The target is a bacterial polymerase nucleotidyl transferase domain-containing protein.

Target sequence: MMRDRNLIKIKKVIESIFPKCRIILFGSKVRGDADELSDYDILVIVKQNLSIKEKRYYASFIQKKLADIPLDVIVKTEMDIPEHLKRVESVVKEAIKMGVVI

Starting binder sequence: SLRDLLFDVQVMIAQLEAGGLADLRAYLRANPRARRSVGRELGPKYSALLRQLVVDGTEGQDPAEVEEDRAELLAAMKALRERIEAAQ

Here is the predicted structure of the unmutated complex.
């Protein structure tokens, strides 16, 4: 059960933009070494094709909508994911392997 | 701190002025909190730009567009430096 009010708000805002997306919380909030001031690290995986500039636009838009939350948002498409999984180091790979779908 | 923030901003400006993105990426990979704190002070637009250039990469992007984006980030970084210096 998701009881974090910030996560509820994050999910609602993101789903209002991308109704058919996957939202993954990762980073310190998942590892258990977070405090109340730690950032929420969020990966959004969308089904539709987006250009690099569109991914950047939507990440910025989400952060603006949630300006009162310490939030770091990454927007990717499903087509982006295989390449990130091949990398030696990738924040996206960490999010997929270690993160929690919200 | 404001002092730590100014230091990171000055390093990042020097790296952006040298051209390319490799040194900036290496610095911020070694200092992930610097990327987040500088990004937060840049605001949502430039935070997303910084993340895309440093974390996501520019694969498949037109080199001319990458250069425009790098220059835009540099200008934003210089504006941030001015704000920090004025606050001291």
């Amino acid at each position: 059960m998701m009881r974090d009010r910030n996560l509820i708000k994050i999910k609602k805002v993101i789903e209002s933009i991308f109704p058919k997306c996957r939202i993954i919380l990762f980073g310190s909030k998942v590892r258990g070494d977070a405090d109340e001031l730690s950032d929420y690290d969020i990966l959004v995986i969308v089904k539709q094709n987006l250009s690099i500039k569109e991914k950047r636009y939507y990440a910025s838009f989400i952060q603006k909508k949630l300006a009162d939350i310490p939030l770091d948002v990454i927007v990717k498409t499903e087509m982006d994911i295989p390449e990130h999984l091949k990398r030696v180091e990738s924040v996206v790979k960490e999010a997929i392997k270690m993160g929690v779908v919200i | 701190s404001l002092r730590d923030l100014l230091f990171d901003v000055q390093v990042m400006i020097a790296q952006l002025e040298a051209g390319g993105l490799a040194d900036l990426r290496a610095y911020l990979r070694a200092n992930p909190r610097a990327r987040r704190s500088v990004g937060r002070e840049l605001g949502p637009k430039y935070s997303a730009l910084l993340r895309q250039l440093v974390v996501d990469g520019t694969e498949g992007q037109d080199p001319a567009e990458v250069e425009e984006d790098r220059a835009e980030l540099l200008a934003a970084m210089k504006a941030l430096r001015e704000r920090i210096e004025a606050a001291q």

All structures and outcomes here are computed, with each effect inferred by comparing predicted interfaces rather than measured.

## Mutant 1

S47T+L49F+R51E+Q52N is predicted to be unfavorable for binding. The model cannot place this mutant reliably. In the parent sequence, binder helix 4 meets target R56 through L49 and Q52, while its R51 forms a salt bridge with target D72. Glutamate at 51 would face a like charge, a plausible cause among four simultaneous swaps.

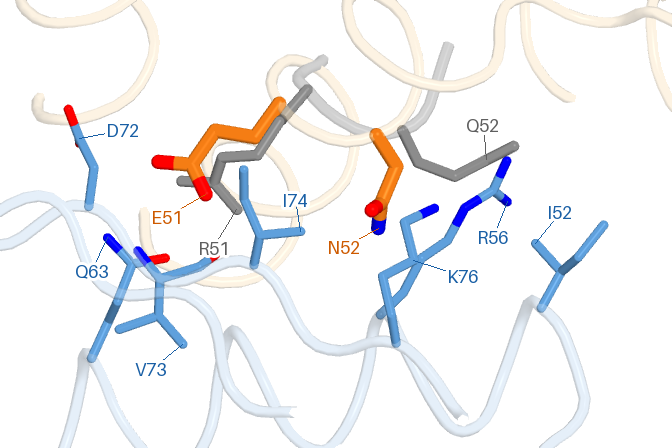
R51E and Q52N near target R56, Q63 and D72, with old side chains gray, new ones orange and target residues blue. In every panel, a dashed line is a polar contact in that particular model; the text counts only contacts that most of the models share.

## Mutant 2

R29Q+R40L+D56M is a predicted regression from the parent sequence. No dependable binding mode emerges. All three swaps remove charges, and two eliminate salt bridges, from binder R40 to target D39 and from binder D56 to target K76.

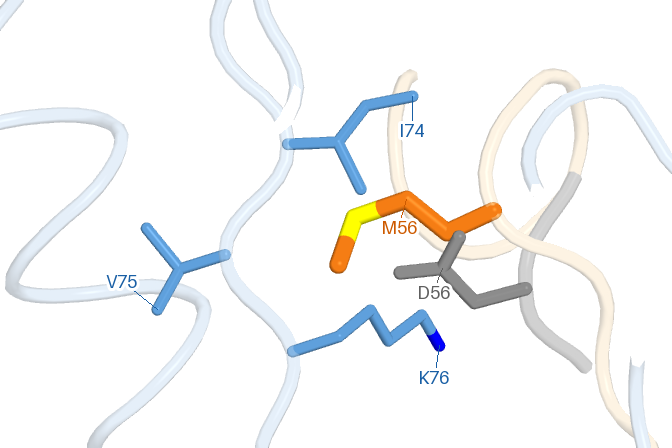
D56M beside target I74, V75 and K76.

## Mutant 3

With R40E+S47K+A48I+E59D, predicted affinity worsens. The mutant's position on the target is uncertain. R40E reverses the charge paired with target D39, and A48I adds branched bulk against target R56, so repulsion or crowding could be responsible.

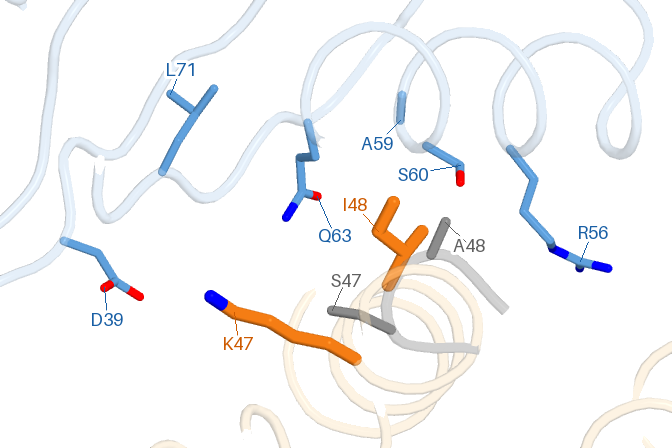
A48I and S47K near target R56, A59, S60 and Q63.

## Mutant 4

The predicted outcome of Q10D+Q52L+E59A is an improvement. Binder L52 gives up glutamine's hydrogen bond to target R56 but lies against target K55 and R56. In a binder loop, E59A removes both a salt bridge to target R87 and a possible repulsion from target E83. Binder D10, in helix 1, makes no lasting contact.

Binder R51 also gains a salt bridge to target D41, while losing hydrogen bonds to target Q63 and V73. No swap can be credited alone, and all three enter the parent sequence.

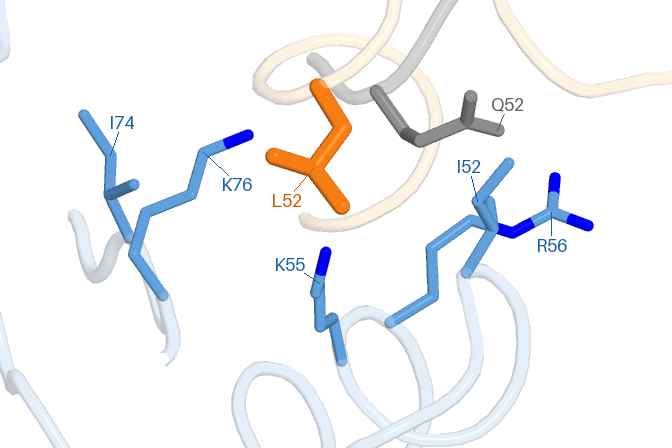
Q52L beside target I52, K55 and R56.

## Mutant 5

R35Q+A48D+A59I+E68S appears in the model to impair binding severely. No reliable complex forms. R35Q removes the charge that binder helix 3 pairs with target D72. A48D puts a carboxylate where a methyl group fits against target R56, A59 and S60, which may be costly to bury.

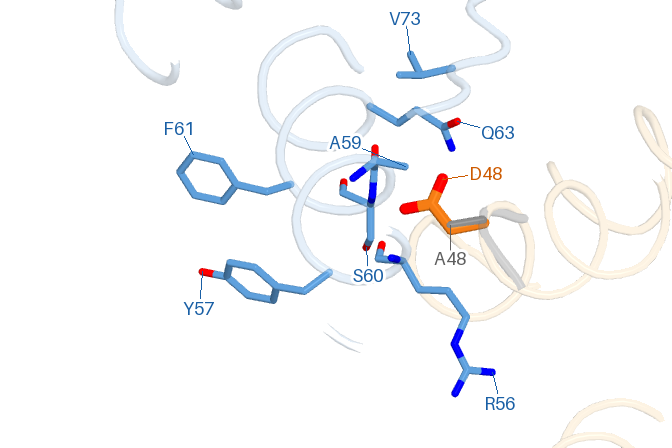
A48D laid onto the parent's pose, near target R56, A59 and S60.

## Mutant 6

R36K+P44D+R51T is predicted to be strongly unfavorable. The binder's placement becomes doubtful. In the parent sequence, binder R36 bridges target D39, D41 and D72, and binder R51 shares the last two. Lysine keeps only one of these two charges in play, and P44D replaces a ring resting against target S60 and K64.

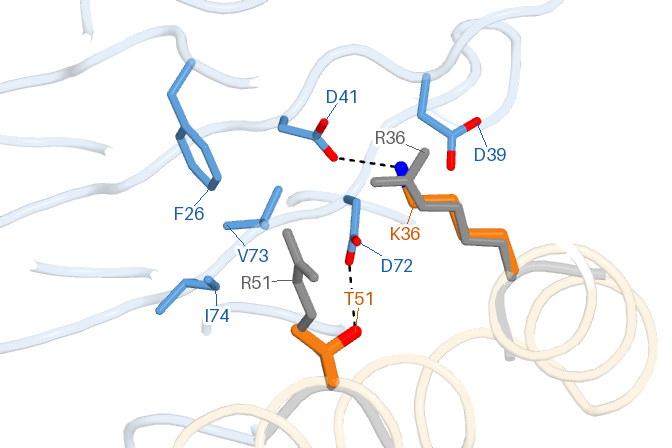
R51T and R36K near target D39, D41 and D72.

## Mutant 7

R35K+R36H+Q61L marks a large predicted regression from the parent sequence. The model finds no convincing arrangement. Binder Q61 only grazes the target, so the swaps facing target D39, D41 and D72 are likelier causes. Histidine in particular is shorter than arginine and mostly uncharged.

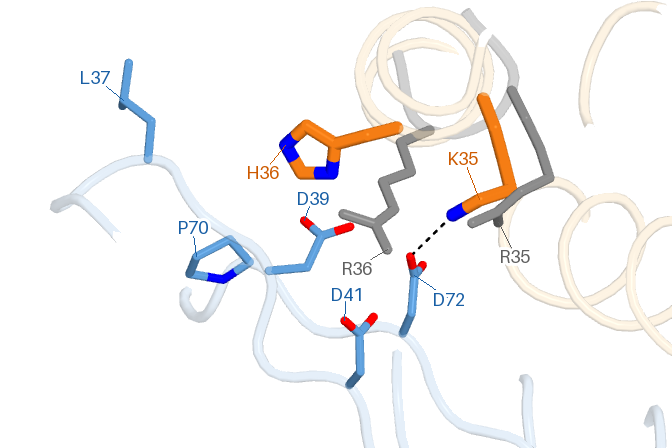
R36H and R35K near target D39, D41 and D72.

## Mutant 8

With R29N+R40Y+A59L+Q61R, predicted affinity falls sharply. The complex is left unresolved. Neutral residues cannot keep the salt bridges from binder R29 to target E89 and binder R40 to target D39, though the two loop swaps near target I52 may also contribute.

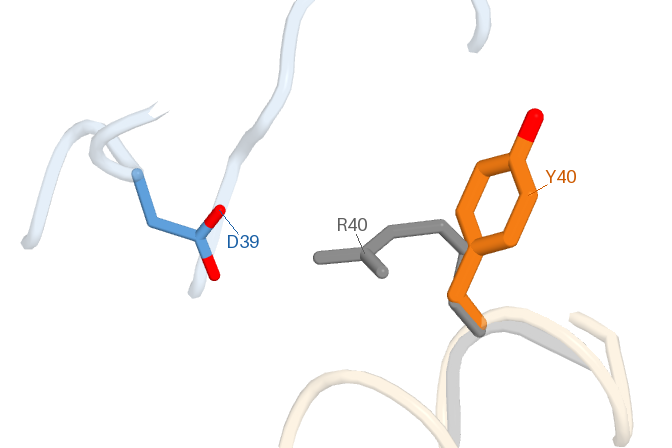
R40Y laid onto the parent's pose, beside target D39.

## Mutant 9

The predicted outcome of K45E+Q61E is essentially no change. Binder E45 keeps the backbone hydrogen bond to target S60 and adds a salt bridge to target K64, while binder E61 settles against target I52. Losses elsewhere, including the bridge from binder D56 to target R87, may offset these gains. The parent sequence is retained.

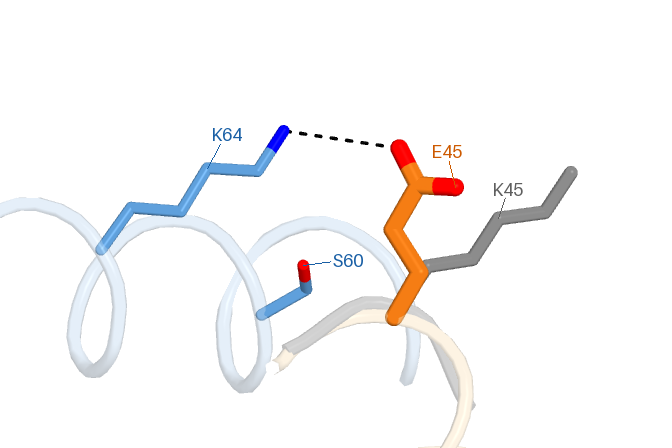
K45E beside target S60 and K64.

## Mutant 10

R29Y+P44G appears in the model to weaken binding greatly. The mutant has no well-defined docking position. Tyrosine removes the charge paired with target E89. Glycine removes the proline ring that meets target S60 and K64, and may loosen the start of binder helix 4.

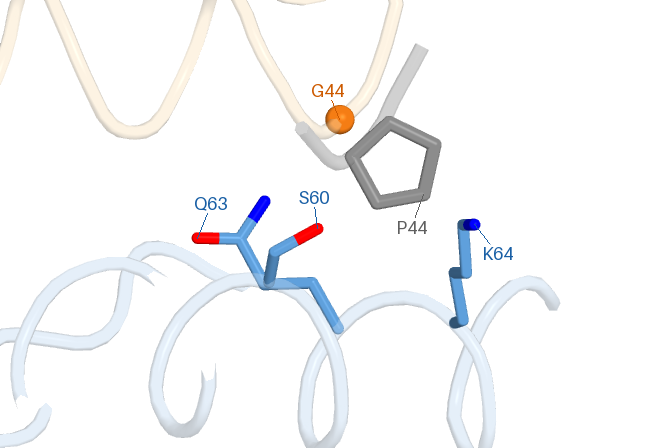
P44G near target S60, Q63 and K64.

## Mutant 11

R51Q+L52Q is predicted to be strongly favorable. Binder Q51 trades salt bridges with target D41 and D72 for a hydrogen bond to D72, and stays against target I74. The restored binder Q52 hydrogen-bonds to target R56 and the backbone of target I52, which leucine's side chain cannot do.

Binder D69 also gains a salt bridge to target K53. The added polar contacts may explain the gain, although neither swap is isolated. Both enter the parent sequence.

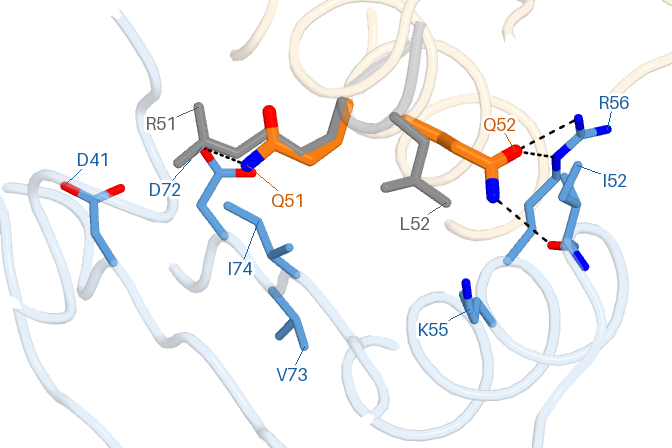
R51Q and L52Q near target I52, R56, D72 and I74.

## Mutant 12

D4N+Q51R+V55T+T58V is a predicted improvement on the parent sequence. Binder R51 recovers its salt bridge to target D72, now with Q52 beside it, suggesting that losing arginine was not what helped mutant 11. Binder T55 only brushes the target, whereas valine contacted target I74 and R87. Binder positions 4 and 58 make no persistent contact.

Binder R25 also no longer sits near the like-charged target R87. The individual contributions are unresolved, and all four swaps are carried forward.

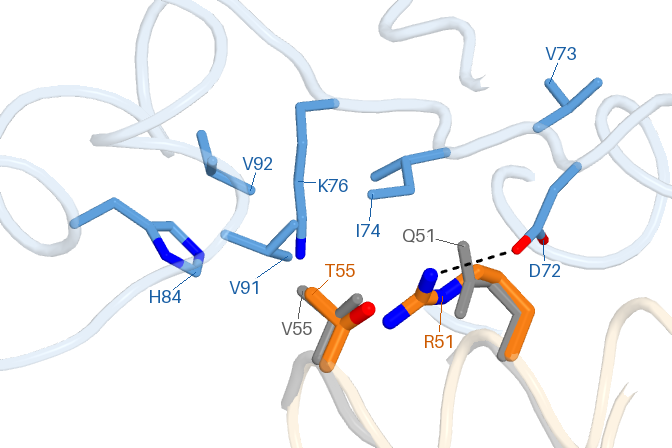
V55T and Q51R near target D72, I74, K76 and V91.

## Mutant 13

With R35K+A48G+R51M, predicted affinity worsens greatly. The model gives no trustworthy placement. Two binder arginines that pair with target D72 are replaced together, one by an uncharged residue, and glycine removes the methyl group that fits against target A59 and S60.

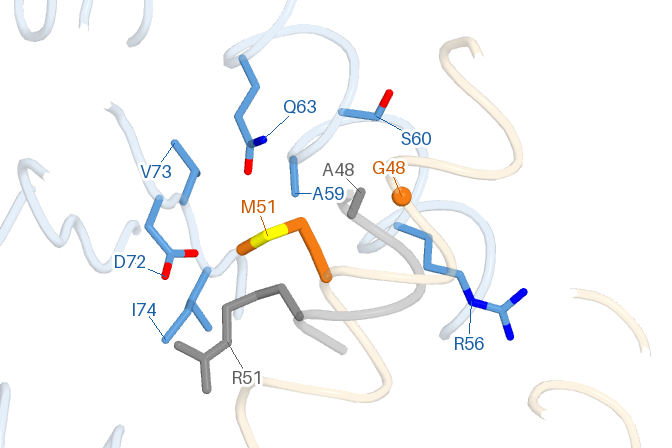
R51M and A48G near target A59, S60, D72 and I74.

## Mutant 14

The predicted outcome of R35Y+R36K+P44H is a large loss. Binder Y35 offers target D72 a hydrogen bond in place of a salt bridge, while binder K36 keeps arginine's acidic partners. Binder H44 still touches target S60 and K64 but loses the backbone hydrogen bond to S60. Binder R25 again approaches target R87. These modest changes only partly explain the size of the drop.

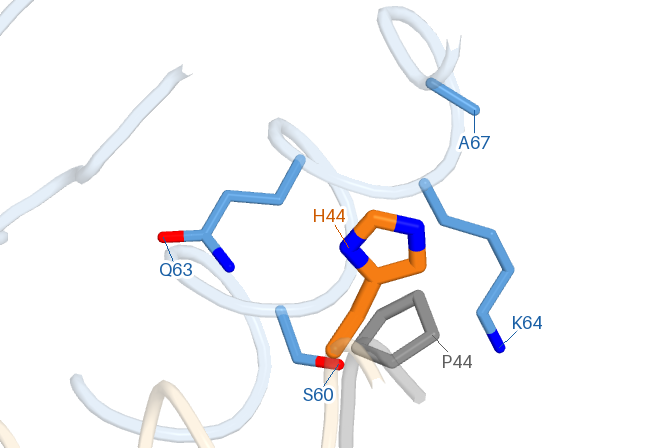
P44H near target S60, Q63 and K64.

## Mutant 15

P44A+A48L+L49F appears in the model to impair binding heavily. No clear bound arrangement remains. All three swaps reshape the face of binder helix 4 that meets target R56, A59, S60 and K64. Larger side chains at 48 and 49 may hold the helices apart.

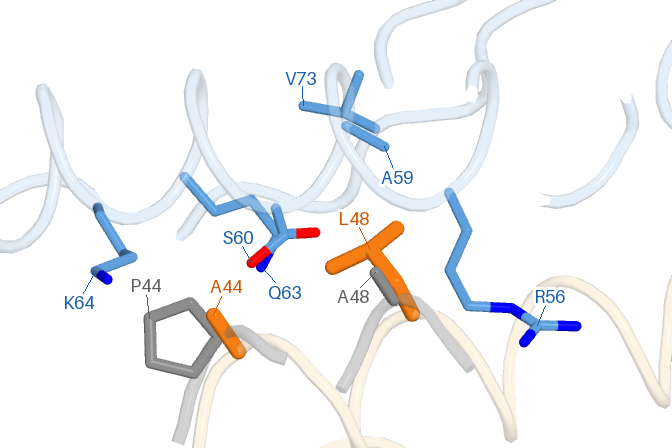
A48L and P44A near target R56, A59, S60 and K64.

## Mutant 16

R51A+D56E is predicted to be highly unfavorable. Binder A51 only skims target D72 and I74, and binder R36 also loses its salt bridge to D72. The longer binder E56 bridges target K55 as well as K76, but comes near the like-charged target D80. Weaker pairing with D72 is a plausible cause.

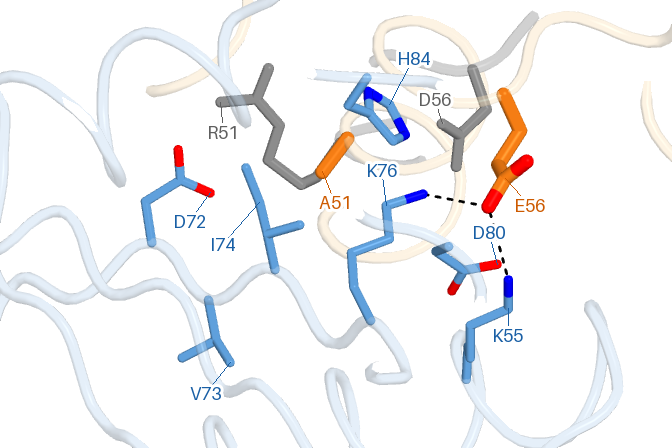
D56E and R51A near target K55, D72, I74, K76 and D80.

## Mutant 17

R35N+L49Q is a steep predicted regression from the parent sequence. Binder N35, short and neutral, loses steady contact with target D72, while binder Q49 still lies against target R56. Contacts from binder Q52 and Q61 to target I52 also shift or vanish. The missing salt bridge is a likely contributor, but is not tested alone.

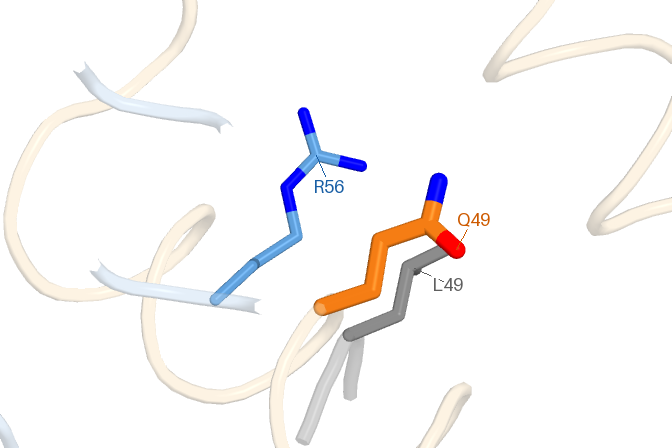
L49Q beside target R56.

## Final design and target preferences

Mutant 12 is the best design overall, with a confidently modeled interface and much better predicted binding than the start.

Final binder sequence: SLRNLLFDVDVMIAQLEAGGLADLRAYLRANPRARRSVGRELGPKYSALLRQLVTDGVAGQDPAEVEEDRAELLAAMKALRERIEAAQ

Its net changes are D4N+Q10D+V55T+T58V+E59A. None of these residues makes a firm contact with the target, so the contacts do not readily explain the gain.

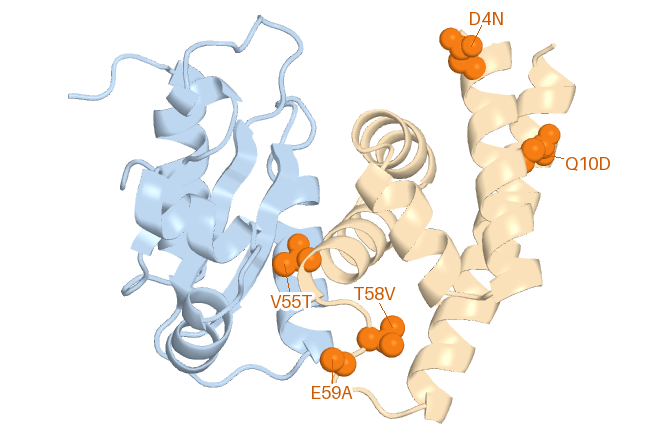
The final complex, with the target pale blue, the binder pale orange and side chains differing from the start as orange spheres.

The predictions favor positive charge against target D39, D41 and D72, supplied by binder R35, R36 and R51. Lysine can keep the contacts at 36, although both mutants carrying it fare poorly. Position 51 also accommodates glutamine, which preserves contact with target D72 and I74.

Along the target helix spanning I52 to K64, the predictions favor a close fit from binder P44, A48 and L49, with hydrogen bonds from Q52. Acidic binder residues complete the interface, D56 pairing with target K76 and D69 with target K53 and R56. Binder positions 45 and 61 tolerate glutamate together.

The changes to avoid appear to be removing or reversing the basic charges at binder 29, 35, 36 and 40, shortening 51, replacing P44 and resizing A48. Because every mutant combines swaps, each of these preferences remains an inference.